Nanobody substitutions against a DUF4375 domain-containing protein

The target is a DUF4375 domain-containing protein from Myxococcia: MQTNTAVVDLTVACVTSVKNACGMELDLTQDTLPILDHYAELIDSPRDELVSLMAPMSGAYFGELLIRHLEDGQWVTDPDDYTGWRLRFERCSLTFNPIGVALEVLLGQEVPDWGAHLQTAPEDRFRVEKALEVFGDVRDRDYYTFTMRFEAIEQAYLGLLNNPAGMAPQP

The starting nanobody, numbered sequentially along its chain: QVQLQESGGGLVQAGGSLRLSCAVSGITSIPTIAYWYRQAPGKQRELVAIIDIFGKTNYADSAKGRFTISRDNTKNTVYLQMDNLKPEDTAVYYCNAIAEGREYWGQGTQVTVSS

Folding the sequences together gives this model.
């Protein structure tokens, strides 16, 4: 699916970094995603630069995992920096920056300028909001994990596919 | 084939400086991300510095303020400028790079800092 060399390389860098730090193998499946969360907990950076470098690697990995799991999605990349990077999907209007999501996980808080917010066509926004209601009770420490953000994105994606107006086909 | 060749190591007095080079050959594009690691005798290999395709850098605590990673895309070369060297910086320094979907390692260059 992926043709962007930088995304592939950042994904390889993520797998390599986790193996070097933890001795554990990421395999681009949901089953090993908790290993990435473990790695994220080990990062204790006194400087935002370390987190910024780790966010592109782990965000590329996370996005590639999502594309693989959903069997949909492609990267749109910005040649100048990572803040403009996005996933877009063929079957629905969802778009967001997996690197922004990764930065939120690494920092344990919302990061508004990196595209982590799940965007849709205006007429679809209520479907995402509905799909995400179940996460409203989740503590921040649990929500800002790759595992939980994966589930939230999956639910948003599936919610958009159930549009009777033909916006997305049934699963 | 793809090769990473480190150079610039050697013996230097404490307080001195060295500039390590990692020449990358056998690929058509610059590495997306490059690293310097080091390994002192009897210790585990440790990350020293990282640089990505946009020039964003980060450093291990032991290197901050003294070492600078940089790259020259026209020469396809990654550098580590090491200033105010200390005996505890004595190690084999390794270049590591991710390019074209693969990880590559150099063979290492010895840095020895005498007191």
């Amino acid at each position: 699916m992926q043709t962007n060399t930088a995304v592939v390389d950042l994904t390889v860098a993520c797998v390599t970094s986790v193996k070097n730090a933890c001795g554990m193998e990421l395999d681009l499946t949901q089953d090993t995603l908790p290993i990435l969360d473990h790695y994220a907990e080990l990062i204790d950076s006194p400087r935002d630069e370390l987190v910024s470098l780790m966010a592109p690697m782990s965000g590329a990995y996370f996005g590639e995992l999502l594309i693989r799991h959903l069997e949909d999605g492609q990267w749109v990349t910005d040649p100048d920096d990572y803040t403009g990077w996005r996933l877009r999907f063929e079957r629905c209007s969802l778009t967001f920056n997996p690197i922004g999501v990764a930065l939120e996980v690494l920092l344990g808080q919302e990061v508004p300028d990196w595209g982590a917010h799940l965007q849709t066509a205006p007429e679809d926004r209520f479907r995402v909001e509905k799909a995400l209601e179940v996460f409203g009770d989740v503590r921040d420490r649990d929500y800002y994990t790759f595992t939980m953000r994966f589930e939230a994105i999956e639910q948003a994606y599936l919610g958009l596919l159930n549009n009777p107006a033909g916006m997305a086909p049934q699963p | 084939q793809v090769q990473l060749q480190e150079s610039g190591g050697g013996l230097v007095q404490a307080g001195g400086s060295l500039r390590l080079s990692c020449a990358v050959s056998g690929i058509t594009s610059i590495p997306t991300i490059a690293y310097w690691y080091r390994q002192a005798p009897g210790k585990q290999r440790e990350l020293v510095a990282i640089i990505d395709i946009f020039g964003k850098t980060n450093y291990a605590d032991s290197a901050k303020g003294r070492f600078t990673i940089s790259r020259d895309n026209t020469k396809n070369t990654v550098y580590l400028q090491m200033d105010n060297l200390k005996p505890e910086d004595t190690a084999v320094y390794y270049c590591n790079a991710i390019a074209e979907g693969r990880e590559y390692w150099g063979q290492g260059t010895q840095v020895t800092v005498s007191s």

All structures and outcomes here are inferred from computational predictions, not measured.

Which way does I33T+D52E shift the binder's affinity for the target? Downward; predicted affinity falls far below that of the starting design, our first reference. There, binder I33 rests against target M57, while binder D52 touches target L53 and hydrogen-bonds to target Y82. The variant cannot be placed reliably. A smaller, more polar threonine or an overlong acid could spoil those contacts.

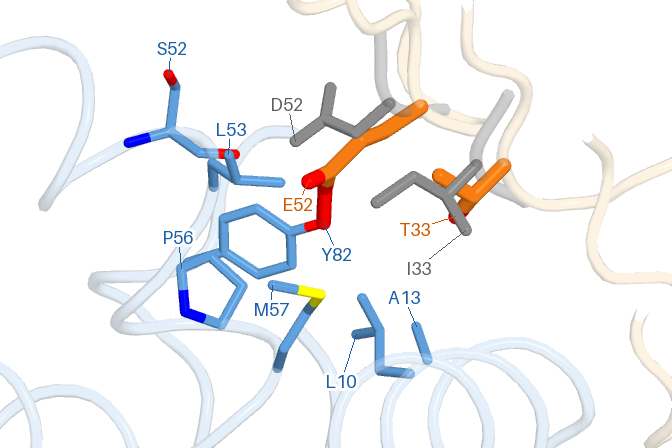
I33T+D52E, with old side chains in gray, new ones in orange and target residues, including L53, M57 and Y82, in blue. The close-ups each come from a single predicted structure, whose polar contacts are dashed; the discussion ignores those that don't recur across predictions.

Would T32N+A99K bind any differently from the reference? Yes, it is predicted to bind much more weakly. Binder N32 keeps threonine's hydrogen bond to target D9 but loses its packing against A6, D9 and L10. Binder position 99 only grazes the target either way. The whole nanobody shifts, trading contacts elsewhere, so the damage is hard to localize.

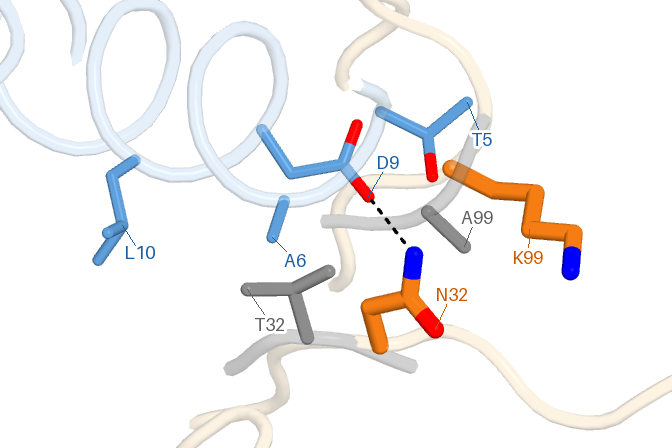
T32N+A99K beside target T5, A6, D9 and L10.

After K56D+E103L, how well does this binder bind? Much less well than before, by prediction. Binder K56 originally lies against target L53, binder E103 just brushes target T16, and the variant has no dependable binding position. Aspartate lacks lysine's long hydrocarbon stem and adds negative charge against an acid-rich target, which may contribute.

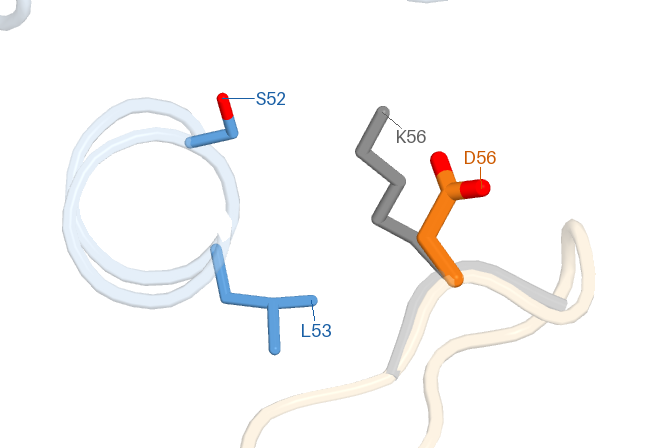
K56D, overlaid on the reference pose, near target S52 and L53.

Could F54V+T57Y+A99N+E100Q give the binder a tighter hold? No, the modelled hold is looser. Binder F54 spans target P79, D80, D81, Y82 and W85, whereas valine no longer reaches D81 or W85. Binder positions 57 and 99 stay peripheral, and Q100 keeps the backbone hydrogen bond to target D9. Losing the broad ring may outweigh new hydrogen bonds to target S52 and T16, though other packing is lost too.

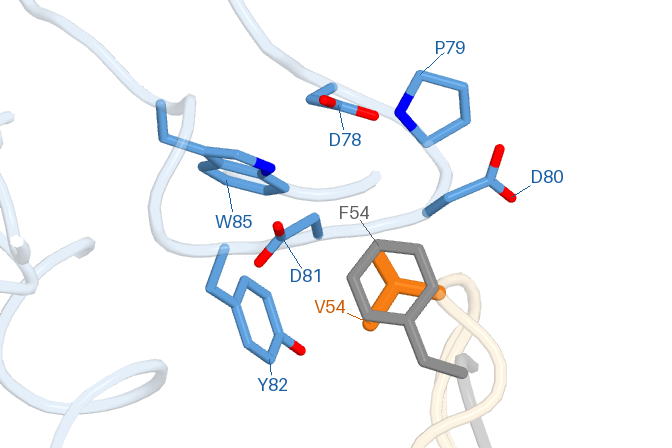
F54V among target P79, D80, D81, Y82 and W85.

Is D52N+F54D+N58R+E103Y harmful or helpful? Very harmful to predicted binding, with no trustworthy pose to inspect. In the reference, binder N58 hydrogen-bonds to the backbone of target E49 and touches L50 and L53. This round alters that residue along with binder D52 and F54. An aspartate at 54 would face target D80 and D81, making repulsion one plausible cause.

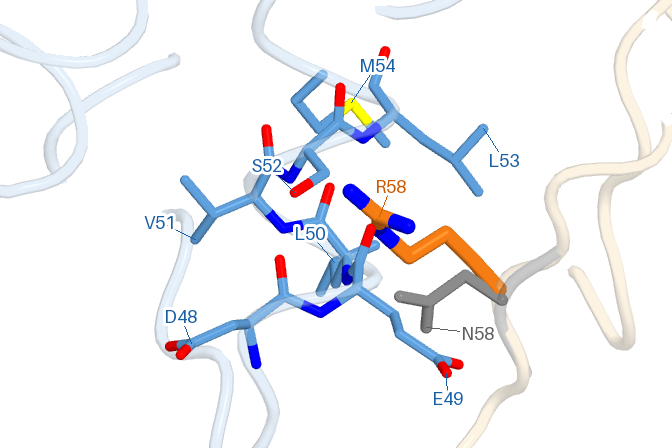
N58R, overlaid on the reference pose, near target E49, L50 and L53.

In which direction does Y35H+G101R move affinity? Downward; it is expected to drop sharply. Binder Y35 skims target A13, S17 and M57, while histidine finds no lasting partner. Binder R101 keeps the backbone bond to target D9 and adds contact with V8. Elsewhere, however, binder F54, K56 and N58 lose contact with target W85, L53 and L50, respectively, which may cost more than the local gain.

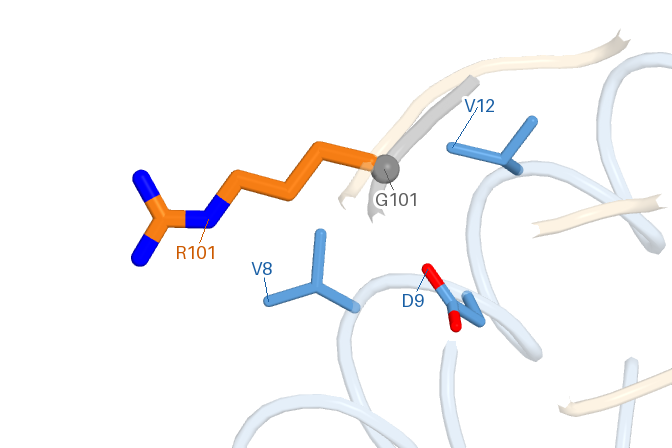
G101R beside target V8, D9 and V12.

Would T32V+G101L change how the nanobody binds? Yes, computed binding is far weaker. Valine resembles binder T32 in shape but has no hydroxyl to offer target D9. Leucine restricts the binder backbone at 101, which also bonds to D9. Either might matter, but the pose is too uncertain to say.

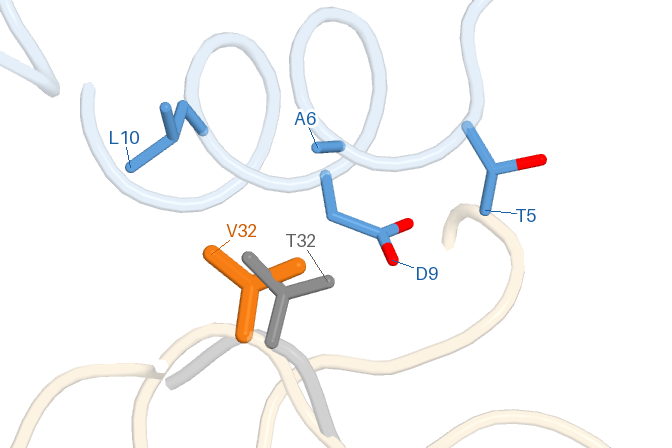
T32V near target T5, A6, D9 and L10.

After N58Y+G101D, how well does the binder bind? Better than before, the prediction says, and this becomes the reference. Binder Y58 gives up asparagine's hydrogen bond but still lies against target E49, L50 and L53, where a broad ring plausibly suits the leucines. Binder D101 keeps the backbone bond to target D9 and adds packing with V8. Neither substitution can take the credit alone.

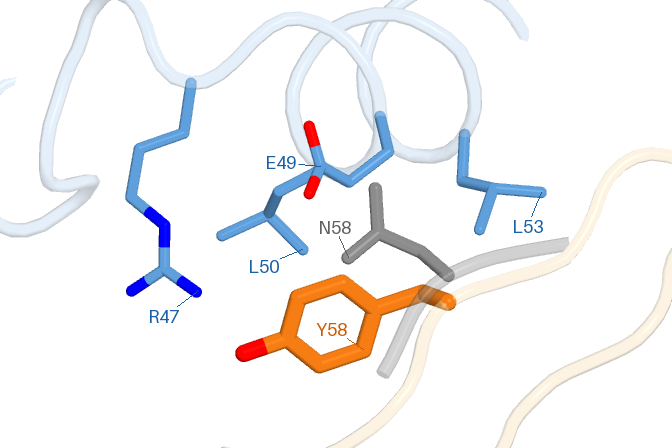
N58Y beside target R47, E49, L50 and L53.

Could T32Y+K56V+I98V+A99V tighten the hold? No, the predicted hold is far looser, and no reliable arrangement emerges. In the reference, binder T32 bonds to target D9, binder I98 fits against target D9, V12 and A13, and the other two positions make only glancing contact. Tyrosine may crowd this target helix, while valine at 98 may cover too little of it.

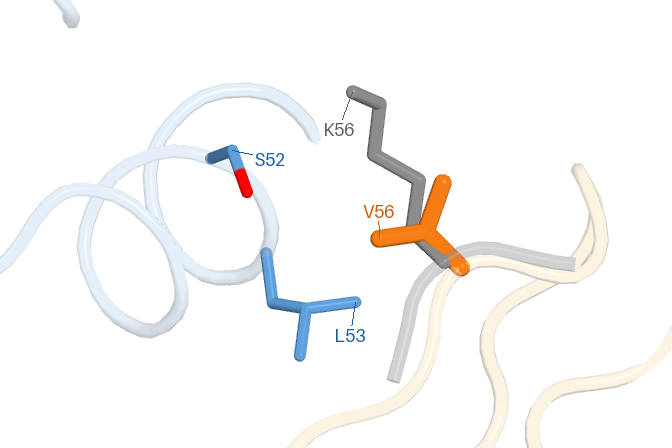
K56V, overlaid on the reference pose, near target S52 and L53.

Is I53M+K56R harmful or helpful? Helpful, by prediction, and both are carried into the new reference. Binder I53 hardly reaches target Y82, but flexible methionine settles against A6, Y82 and W85. Binder position 56 goes from brushing target S52 and L53 to leaning on Y82. Methionine and arginine both pair well with aromatic rings, which may explain the joint gain.

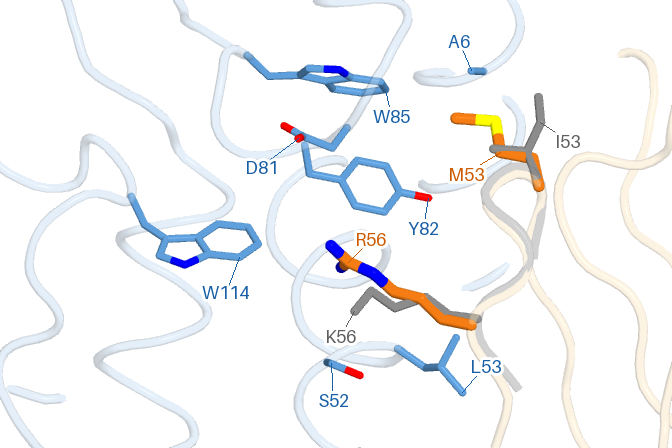
I53M+K56R among target A6, L53, Y82 and W85.

Which way does Y35K+Y58V push affinity? Downward, and steeply in the model. Binder Y35, which now packs against target M57, becomes a lysine that hydrogen-bonds to target S17 instead. Binder V58 touches target E49, L50 and L53 but lacks the hydrogen bond and packing that Y58 now makes with target R47. A new polar contact seems poor compensation for two aromatic rings.

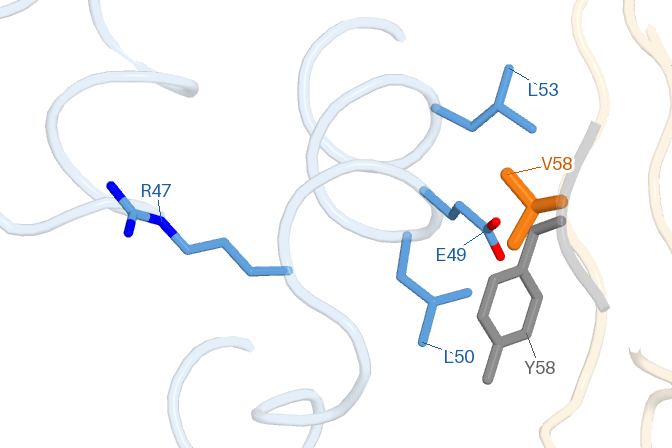
Y58V beside target R47, E49, L50 and L53.

Would T32S+A99V+D101G+R102S bind differently from the reference? Yes, much more weakly, as modelled. Binder S32 still bonds to target D9 but loses L10. Binder G101 gives up target V8 while removing a negative charge close to D9. Binder position 99 stays marginal, and 102 loses its faint contacts. These modest changes do not readily explain so large a drop.

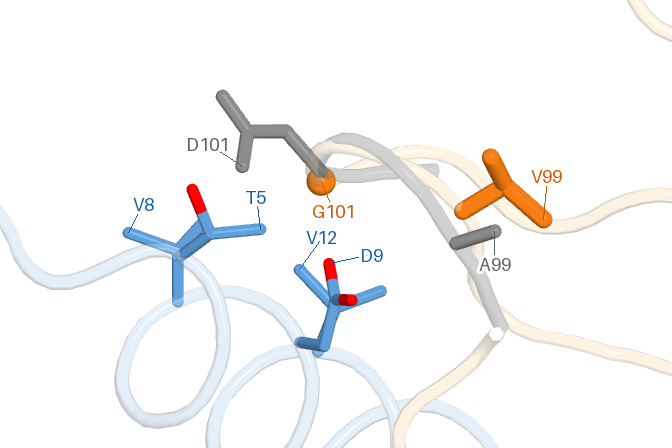
D101G and A99V near target T5, V8, D9 and V12.

After T32P+A34T+Y35F+D101G, how well does this nanobody bind? It is predicted to bind better, and it becomes the reference. Binder P32 gives up the bond to target D9, and neither it nor T34 contacts the target consistently. Binder F35 keeps target M57 and adds A13, a nonpolar pair suited to a ring without a hydroxyl. Binder I30 gains target T5 and A6, binder I33 trades target M57 for D9, and binder M53 leaves target Y82 and W85. D101G again removes a like charge near target D9, but it also featured in the previous round's loss, so its companions evidently matter.

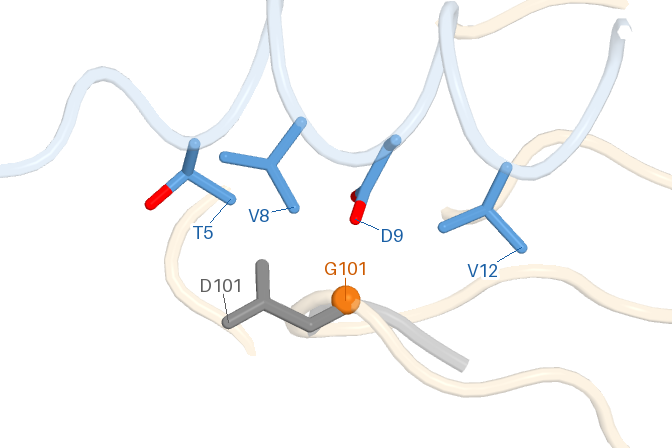
D101G beside target T5, V8, D9 and V12.

Could S29L+I98Y give a tighter hold? No, a much looser one is expected, and the binder's placement becomes uncertain. Binder S29 only skirts target T5, whereas binder I98 sits against target D9, V12 and A13. Tyrosine may be too bulky there, although the leucine cannot be ruled out.

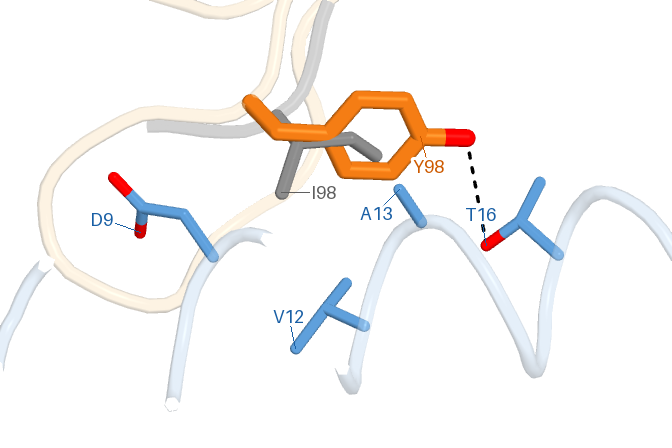
I98Y beside target D9, V12, A13 and T16.

Is Y58R+G101S harmful or helpful? Strongly harmful to computed binding. Binder R58 abandons tyrosine's contacts with target E49 and L50 for L53, M54 and a hydrogen bond to S45. Binder S101 keeps its backbone bond to target D9, but neighbouring E100 loses its own. Binder F35 also parts from target M57, and the salt bridge from binder D61 to target R47 breaks, suggesting a widespread disturbance.

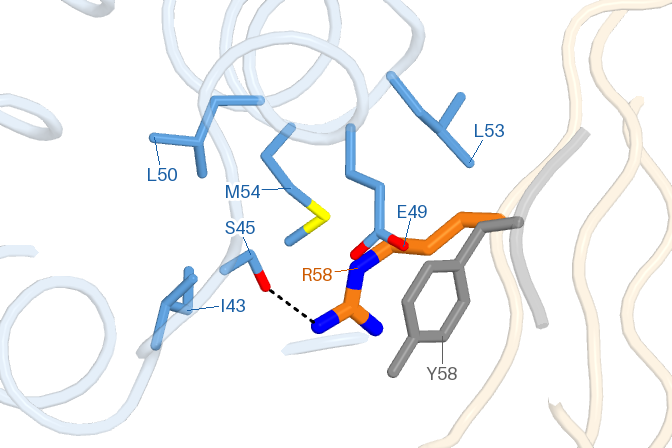
Y58R among target S45, E49, L50, L53 and M54.

The best design overall, predicted to bind far better than the start, carries T32P+A34T+Y35F+I53M+K56R+N58Y and has a confidently modelled interface: QVQLQESGGGLVQAGGSLRLSCAVSGITSIPPITFWYRQAPGKQRELVAIIDMFGRTYYADSAKGRFTISRDNTKNTVYLQMDNLKPEDTAVYYCNAIAEGREYWGQGTQVTVSS

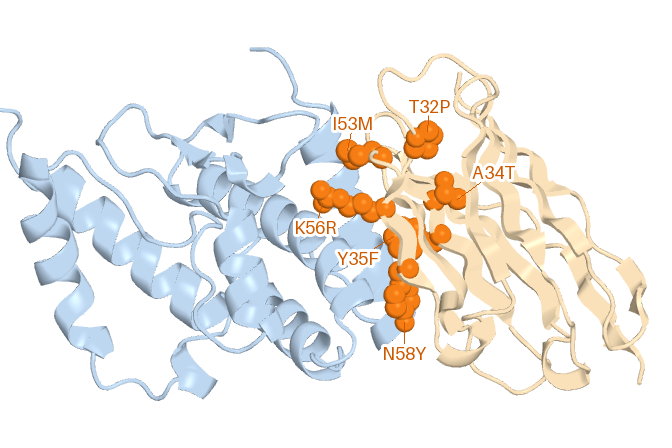
The final complex, with the target in pale blue, the binder in pale orange and side chains that differ from the start as orange spheres.

So what does this target want from a binder? The predictions favor nonpolar cover for the target helix running through A6, L10 and A13, supplied by binder I30, I33, F35, M53 and I98, with backbone hydrogen bonds from binder E100 and G101 to target D9. They favor aromatic rings at binder 35, 54 and 58, facing target M57, Y82 and L50, respectively, and a long positive side chain at 56, which joins binder I50 and D52 around target L53. Polar contacts complete the site: binder D61 and K64 form salt bridges with target R47 and E49, and binder Y37 and E103 hydrogen-bond to target N20 and T16.

Because substitutions always come in groups, the warnings are tentative. The predictions disfavor designs that swap those three rings for small or charged side chains, resize binder I98, alter D52, or put an acid at 54 or 56. Nor do they reward every hydrogen bond: the favored design gives up the original ones at binder 32 and 58 and gains nonpolar packing elsewhere.